# Side-chain replacements in a minibinder against a Rickettsia RelE/ParE family toxin

The target was a type II toxin-antitoxin system RelE/ParE family toxin from an unclassified Rickettsia.

Target sequence: MVYKTKWEDKADADLSNISPDIALKIYNKVENYLTSMPQKLGKPLIGKYKGLYRYRYGDYRILYEIDLENNLLIINKIGHRSNIY

Starting minibinder sequence: NEKFDEAVRILGEAKKLIKELKRRRGEEAVKSFKKSALKIVKKVVEKIPKGKADEVLTTARNLLEELKKALQ

All structures and changes in binding described here were predicted by computation, and none was measured.

## 1. Lys42→Gln

Lys42, in binder helix 2, formed a salt bridge with target Asp12 and lay against target Tyr27. Its replacement by glutamine gave a far poorer predicted binder. The candidate could not be placed reliably on the target, possibly because a neutral amide cannot supply the charge that paired with Asp12.

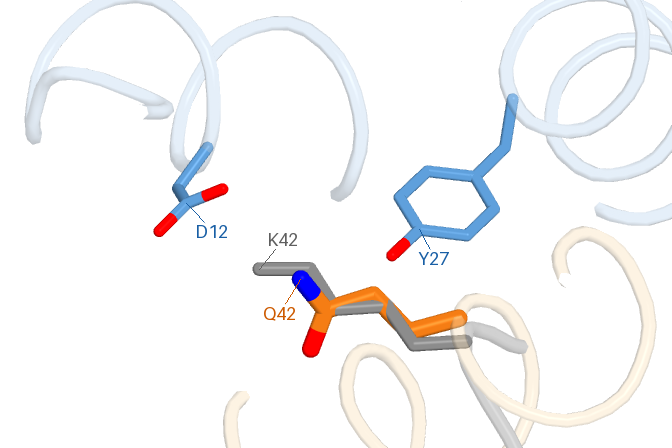
Lys42→Gln overlaid on the parent pose beside target Asp12 and Tyr27, with the old side chain gray, the new one orange and target residues blue. Dashes in these pictures mark polar contacts in a single prediction; the discussion ignores those that don't recur across predictions.

## 2. Val41→Ile

Val41, which rested on target Leu24 from binder helix 2, was changed to isoleucine. The candidate was superior by the score and became the parent sequence. Ile41 kept the Leu24 contact and also reached target Ala23, suggesting that its extra carbon covered more of this nonpolar patch.

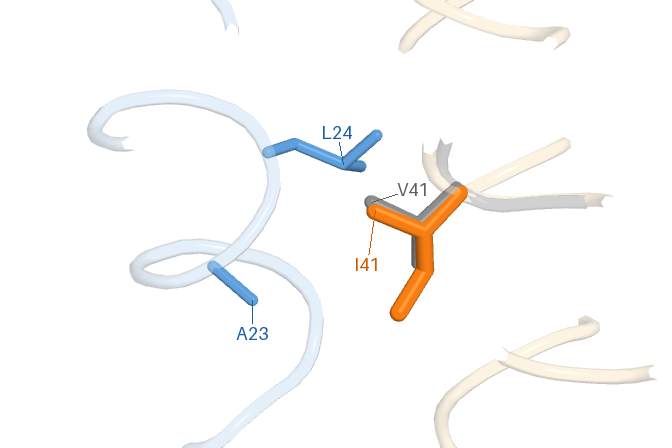
Val41→Ile with target Ala23 and Leu24.

## 3. Lys34→Leu

Leucine replaced Lys34, a helix 2 residue that only grazed target Ser16 and Asn17. By the score, the result was far inferior to the parent sequence. No dependable binding mode emerged. A branched hydrocarbon may suit this polar edge badly, although such faint original contacts did not explain the size of the loss.

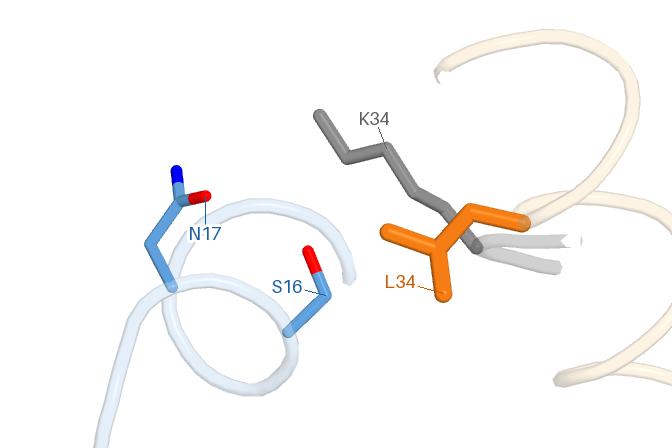
Lys34→Leu overlaid on the parent pose, with target Ser16 and Asn17.

## 4. Val45→Met

Binder Val45, seated against target Tyr27 and Asn28 farther along helix 2, was exchanged for methionine. This candidate was a much poorer predicted binder, and its position on the target was uncertain. Since both side chains are nonpolar, the greater length or flexibility of methionine was the likelier difficulty.

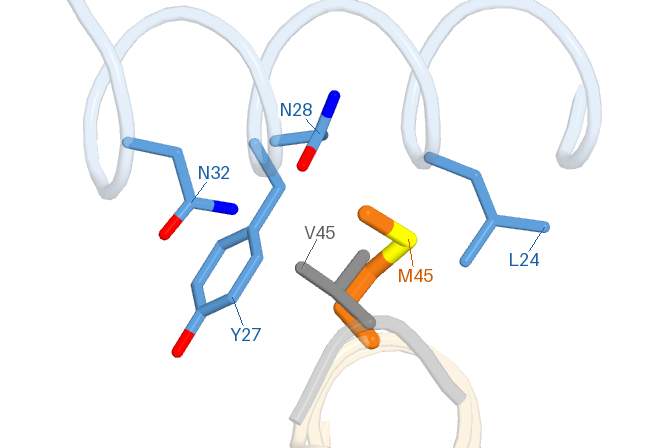
Val45→Met with target Leu24, Tyr27, Asn28 and Asn32.

## 5. Leu11→Pro

In binder helix 1, Leu11 contacted target Pro20 and Leu24. Proline at this position proved far inferior by the score and yielded no trustworthy model of the complex. It has less reach than leucine and lacks a backbone amide hydrogen, so it may have disturbed both the packing and the helix.

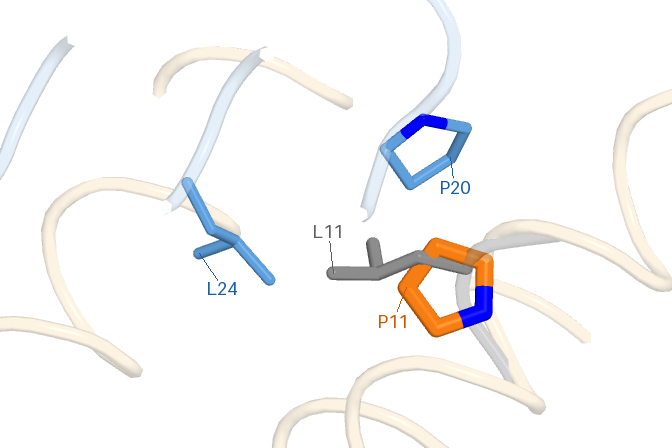
Leu11→Pro superimposed on the parent pose, with target Pro20 and Leu24.

## 6. Lys42→Glu

Glutamate took the place of binder Lys42, which paired with target Asp12 and leaned on target Tyr27. The result was a far poorer predicted binder, with no well-defined placement. Repulsion from Asp12 was plausible, but the loss with neutral glutamine pointed to the missing positive charge as the shared cause.

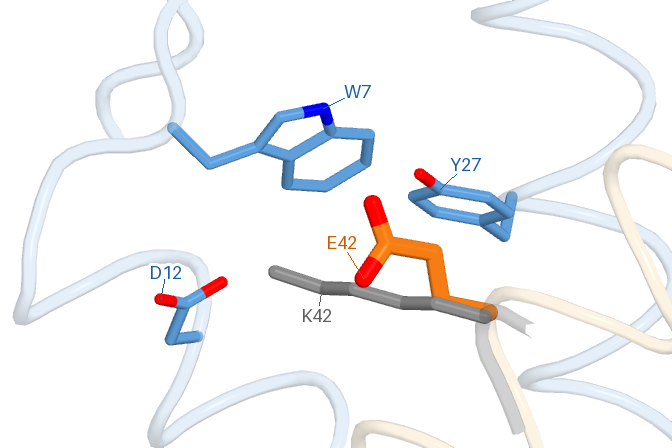
Lys42→Glu overlaid on the parent pose, with target Trp7, Asp12 and Tyr27.

## 7. Val45→Phe

Phenylalanine was introduced at binder Val45, the neighbor of target Tyr27 and Asn28. The score rated this candidate greatly inferior. Its contacts could not be assigned with confidence. Together with the methionine result, this suggested room for a compact side chain but not for a long or aromatic one.

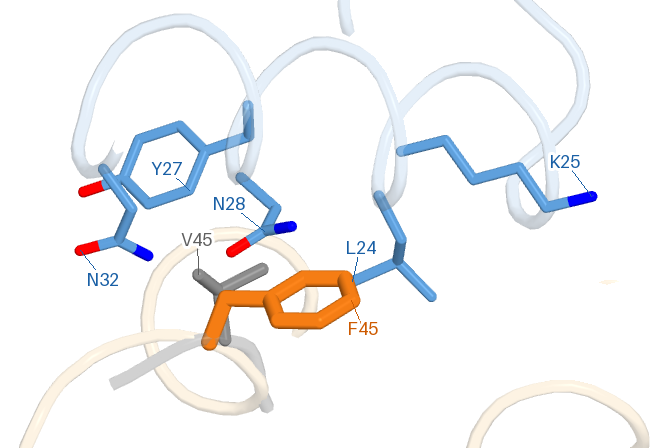
Val45→Phe with target Leu24, Lys25, Tyr27, Asn28 and Asn32.

## 8. Lys15→Pro

Lys15 of binder helix 1, which lay against target Pro20, was replaced by proline. The candidate was a better predicted binder and was carried forward as the parent sequence.

Pro15 itself only brushed Ser19, in a target loop, but the surrounding packing changed. Binder Phe4 met target Lys25, and binder Ala14 and Ile18 met target Pro20, while binder Ile41 and Val44 lost target Ala23 and Leu24, respectively. Proline often distorts helices, and here it may have altered how helix 1 sat on the target.

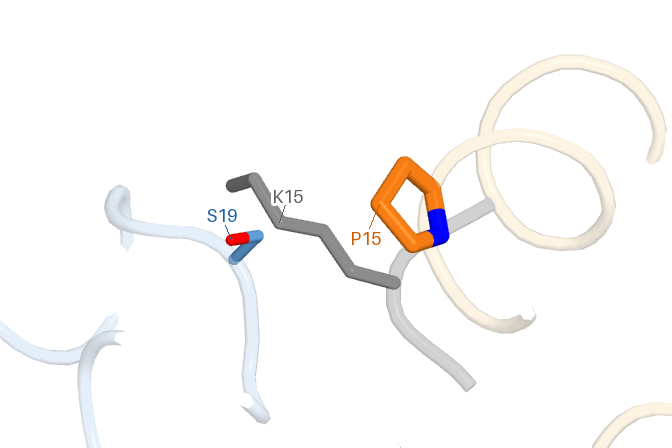
Lys15→Pro near target Ser19, with the previous binder overlaid on the new pose.

## 9. Ile41→Val and Leu64→Val

Binder Ile41, now touching target Pro20 and Leu24, was returned to valine. Leu64 in helix 3, which had no persistent target contact, also became valine. The pair was superior by the score, and both replacements joined Pro15 in the parent sequence.

Val41 contacted target Ala23, Leu24 and Tyr27, whereas Val64 stayed out of the interface. Binder Pro15 settled against target Ser19 and Pro20, and binder Lys34 formed a hydrogen bond with target Asn17. The contacts that Phe4, Ala14 and Ile18 had gained in candidate 8 disappeared. The preferred size at position 41 may have depended on Pro15, but neither replacement could be credited separately.

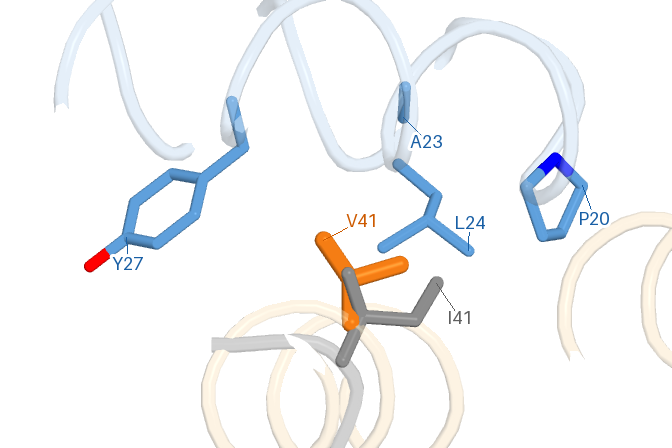
Ile41→Val with target Pro20, Ala23, Leu24 and Tyr27.

## 10. Lys34→Thr

Threonine replaced binder Lys34, now hydrogen-bonded to target Asn17. Compared with the new parent sequence, this was a much poorer predicted binder. Thr34 rested on target Ser16 and Pro20 without that bond. Binder Ile18 gained target Pro20, but binder Pro15 and Ala37 lost it, and Pro15 also left target Ser19. Threonine, though polar, was probably too short to reach Asn17.

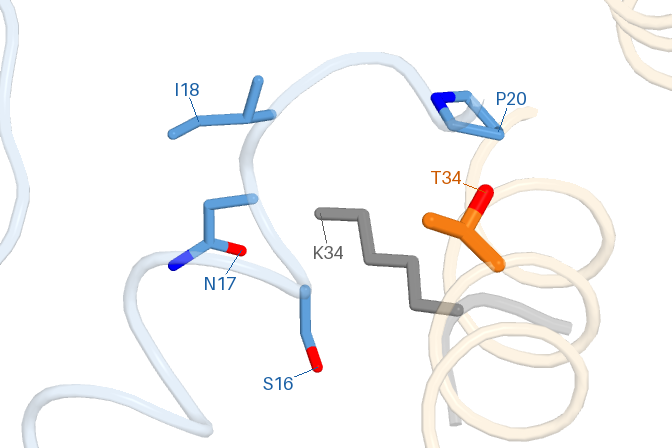
Lys34→Thr with target Ser16, Asn17, Ile18 and Pro20.

## 11. Leu11→Gln and Lys34→Arg

Binder Leu11, which spanned target Pro20, Asp21 and Leu24, became glutamine, and Lys34, the partner of target Asn17, became arginine. The combination was far inferior by the score.

Arg34 preserved the hydrogen bond and touched target Ser16, but Gln11 retained only Pro20. Binder Phe4 and Val8 lost target Asn28 and Lys25, respectively, while binder Glu46 gained a hydrogen bond to target Tyr27. Reduced nonpolar packing along helix 1 was a plausible cause, although a cost from arginine could not be excluded.

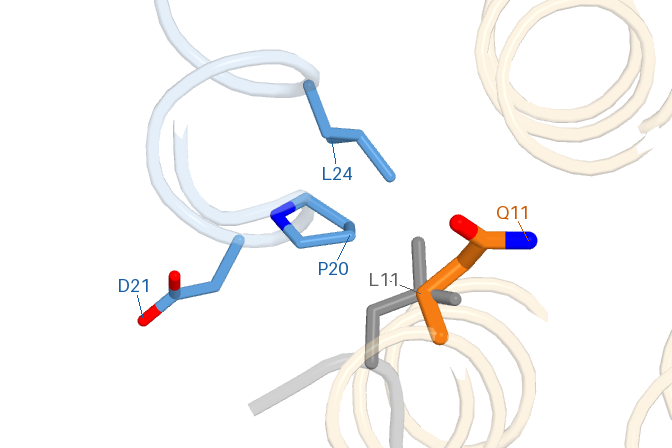
Leu11→Gln with target Pro20, Asp21 and Leu24.

## 12. Lys34→Ala

Binder Lys34, the hydrogen-bond donor to target Asn17, was shortened to alanine. A far poorer predicted binder resulted.

Ala34 touched target Ser16 and made a backbone hydrogen bond with it. Binder Val41, Val45 and Glu46 gained contacts with target Pro20, Leu24 and Tyr27, respectively. However, binder Phe4 lost target Leu24 and Asn28, and binder Val8 lost target Lys25. The long lysine may have helped maintain an orientation in which both helices engaged the target.

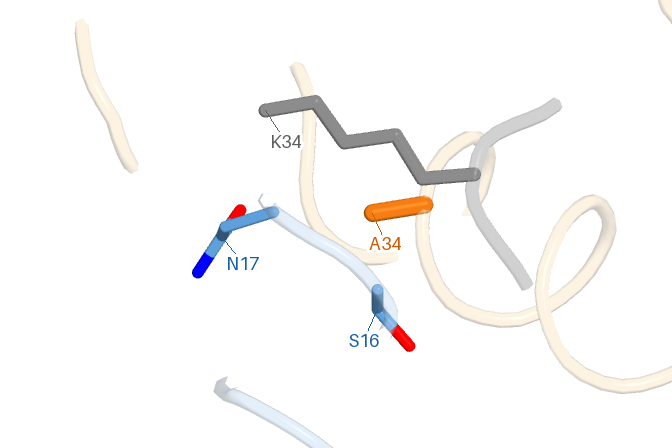
Lys34→Ala with target Ser16 and Asn17.

## 13. Phe4→Ile and Val8→Gln

In binder helix 1, Phe4 lay against target Leu24 and Asn28, and Val8 against target Leu24 and Lys25. Replacing them with isoleucine and glutamine, respectively, left the candidate greatly inferior by the score.

Ile4 made no lasting contact, Gln8 kept only Leu24, and binder Leu11 lost target Asp21 and Leu24. In helix 2, Leu38 gained target Ser16, Val41 traded target Ala23 for Pro20, and Glu46 hydrogen-bonded to target Tyr27. Thinner nonpolar cover over Leu24 probably contributed, but the two replacements were not tested apart.

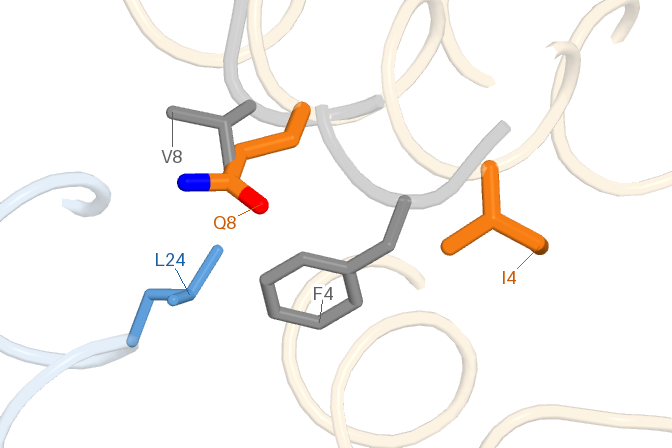
Val8→Gln and Phe4→Ile near target Leu24, with the previous binder overlaid on the new pose.

## 14. Lys34→Tyr

Tyrosine was placed at binder position 34, where lysine bonded to target Asn17. The candidate was a much poorer predicted binder and had no reliable docked arrangement. Like leucine, threonine and alanine, tyrosine lacks a flexible chain ending in a positive charge, which this polar edge appeared to favor.

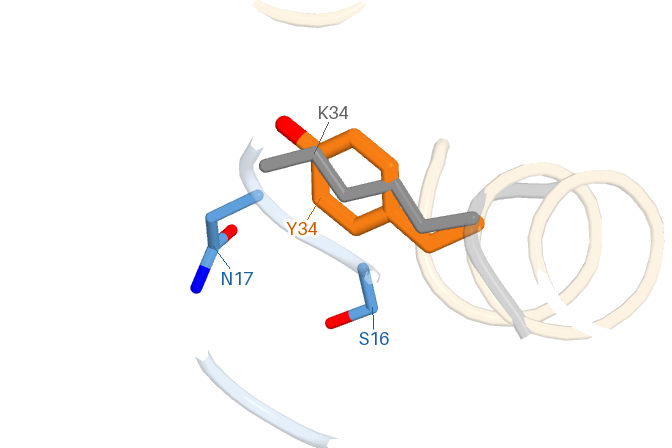
Lys34→Tyr superimposed on the parent pose, with target Ser16 and Asn17.

## 15. Leu11→Lys and Val41→Leu

Lysine replaced binder Leu11, which touched target Pro20, Asp21 and Leu24, and leucine replaced binder Val41, which touched target Ala23, Leu24 and Tyr27. By the score, this pair was far inferior. The modelled complex was too uncertain to interpret. A charge beside Leu24, a poorly fitting shape at position 41, or both could have been responsible.

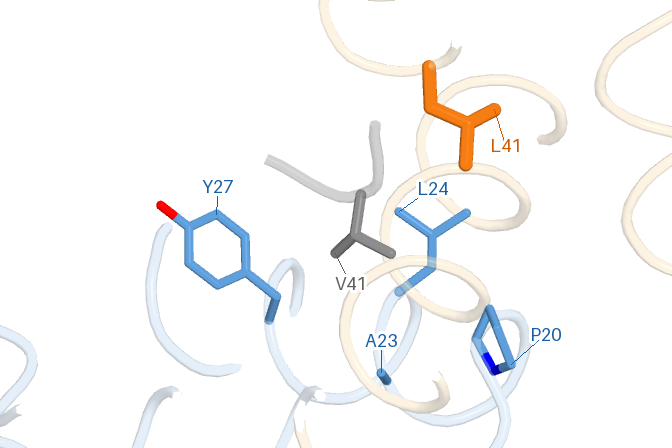
Val41→Leu overlaid on the parent pose, with target Pro20, Ala23, Leu24 and Tyr27.

## 16. Lys19→Glu

Lys19 in binder helix 1 had no sustained contact with the target and was changed to glutamate. The candidate was about equal by the score, and the parent sequence was retained. Glu19 likewise stayed clear of the target, which probably explained why the charge reversal was tolerated.

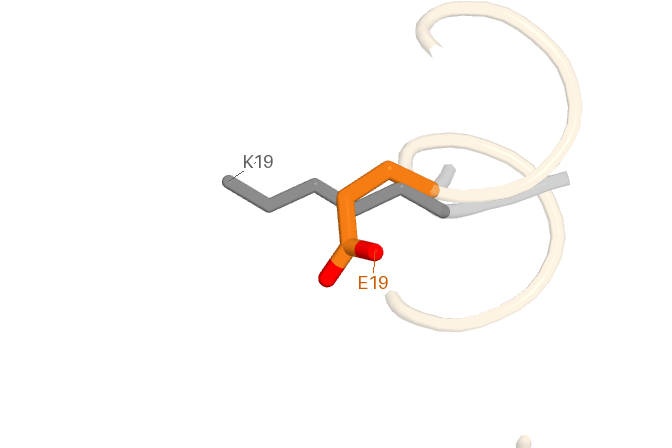
Lys19→Glu, with no target residue near enough to be drawn.

## 17. Leu11→Tyr and Ala37→Val

Binder Leu11, in contact with target Pro20, Asp21 and Leu24, became tyrosine, while Ala37, which met Pro20 from helix 2, became valine. Together they produced a far poorer predicted binder. Both new residues contacted only Pro20, and binder Val41 lost target Ala23. Added bulk around Pro20 may have hindered close packing, although the share of each replacement was unknown.

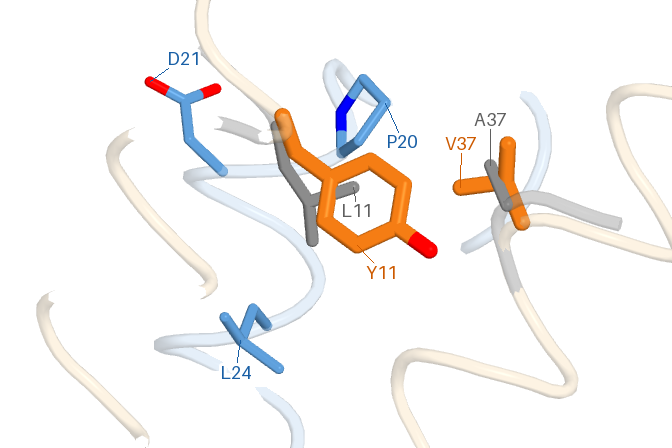
Leu11→Tyr and Ala37→Val with target Pro20, Asp21 and Leu24.

## Final design and predicted preferences of the target

Candidate 9 was the best overall. It was a far better predicted binder than the starting design, and its interface was modelled with confidence. Because position 41 had returned to valine, it differed from the start only by Lys15→Pro and Leu64→Val.

Final sequence: NEKFDEAVRILGEAPKLIKELKRRRGEEAVKSFKKSALKIVKKVVEKIPKGKADEVLTTARNLVEELKKALQ

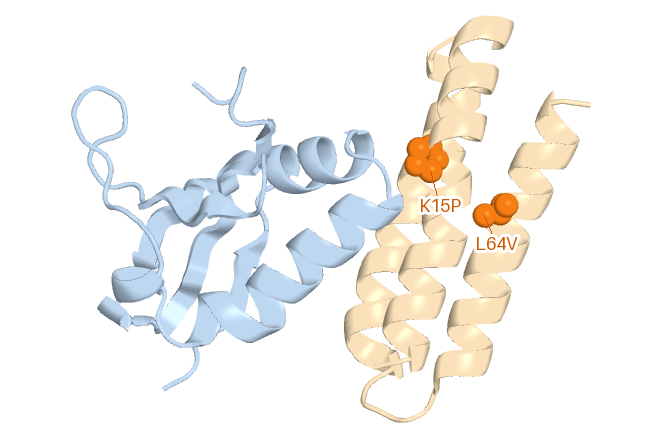
The whole final complex, with the target pale blue, the binder pale orange and the side chains that differ from the start as orange spheres.

The predictions favored a nonpolar binder face, built from two helices, around target Pro20, Leu24 and Tyr27. Binder Phe4, Val8, Leu11, Val41 and Val44 surrounded Leu24, while Ala37 met Pro20 and Leu38 lay against target Asp12 and Leu15. Compact, β-branched side chains suited binder positions 41 and 45: valine or isoleucine at 41, apparently depending on context, and valine at 45. Proline was preferred to lysine at binder position 15, beside the target loop, but was strongly disfavored at 11.

At the polar margin, the predictions favored two binder lysines, Lys42 for the salt bridge to target Asp12 and Lys34 for the hydrogen bond to target Asn17. A hydrogen bond from binder Glu46 to target Tyr27 was absent from the best design and did not rescue the candidates that regained it.

The predictions argued against removing either positive charge or enlarging Val45. They also disfavored polar or bulkier residues at position 11 and less nonpolar surface at positions 4 and 8, although that evidence came only from paired replacements.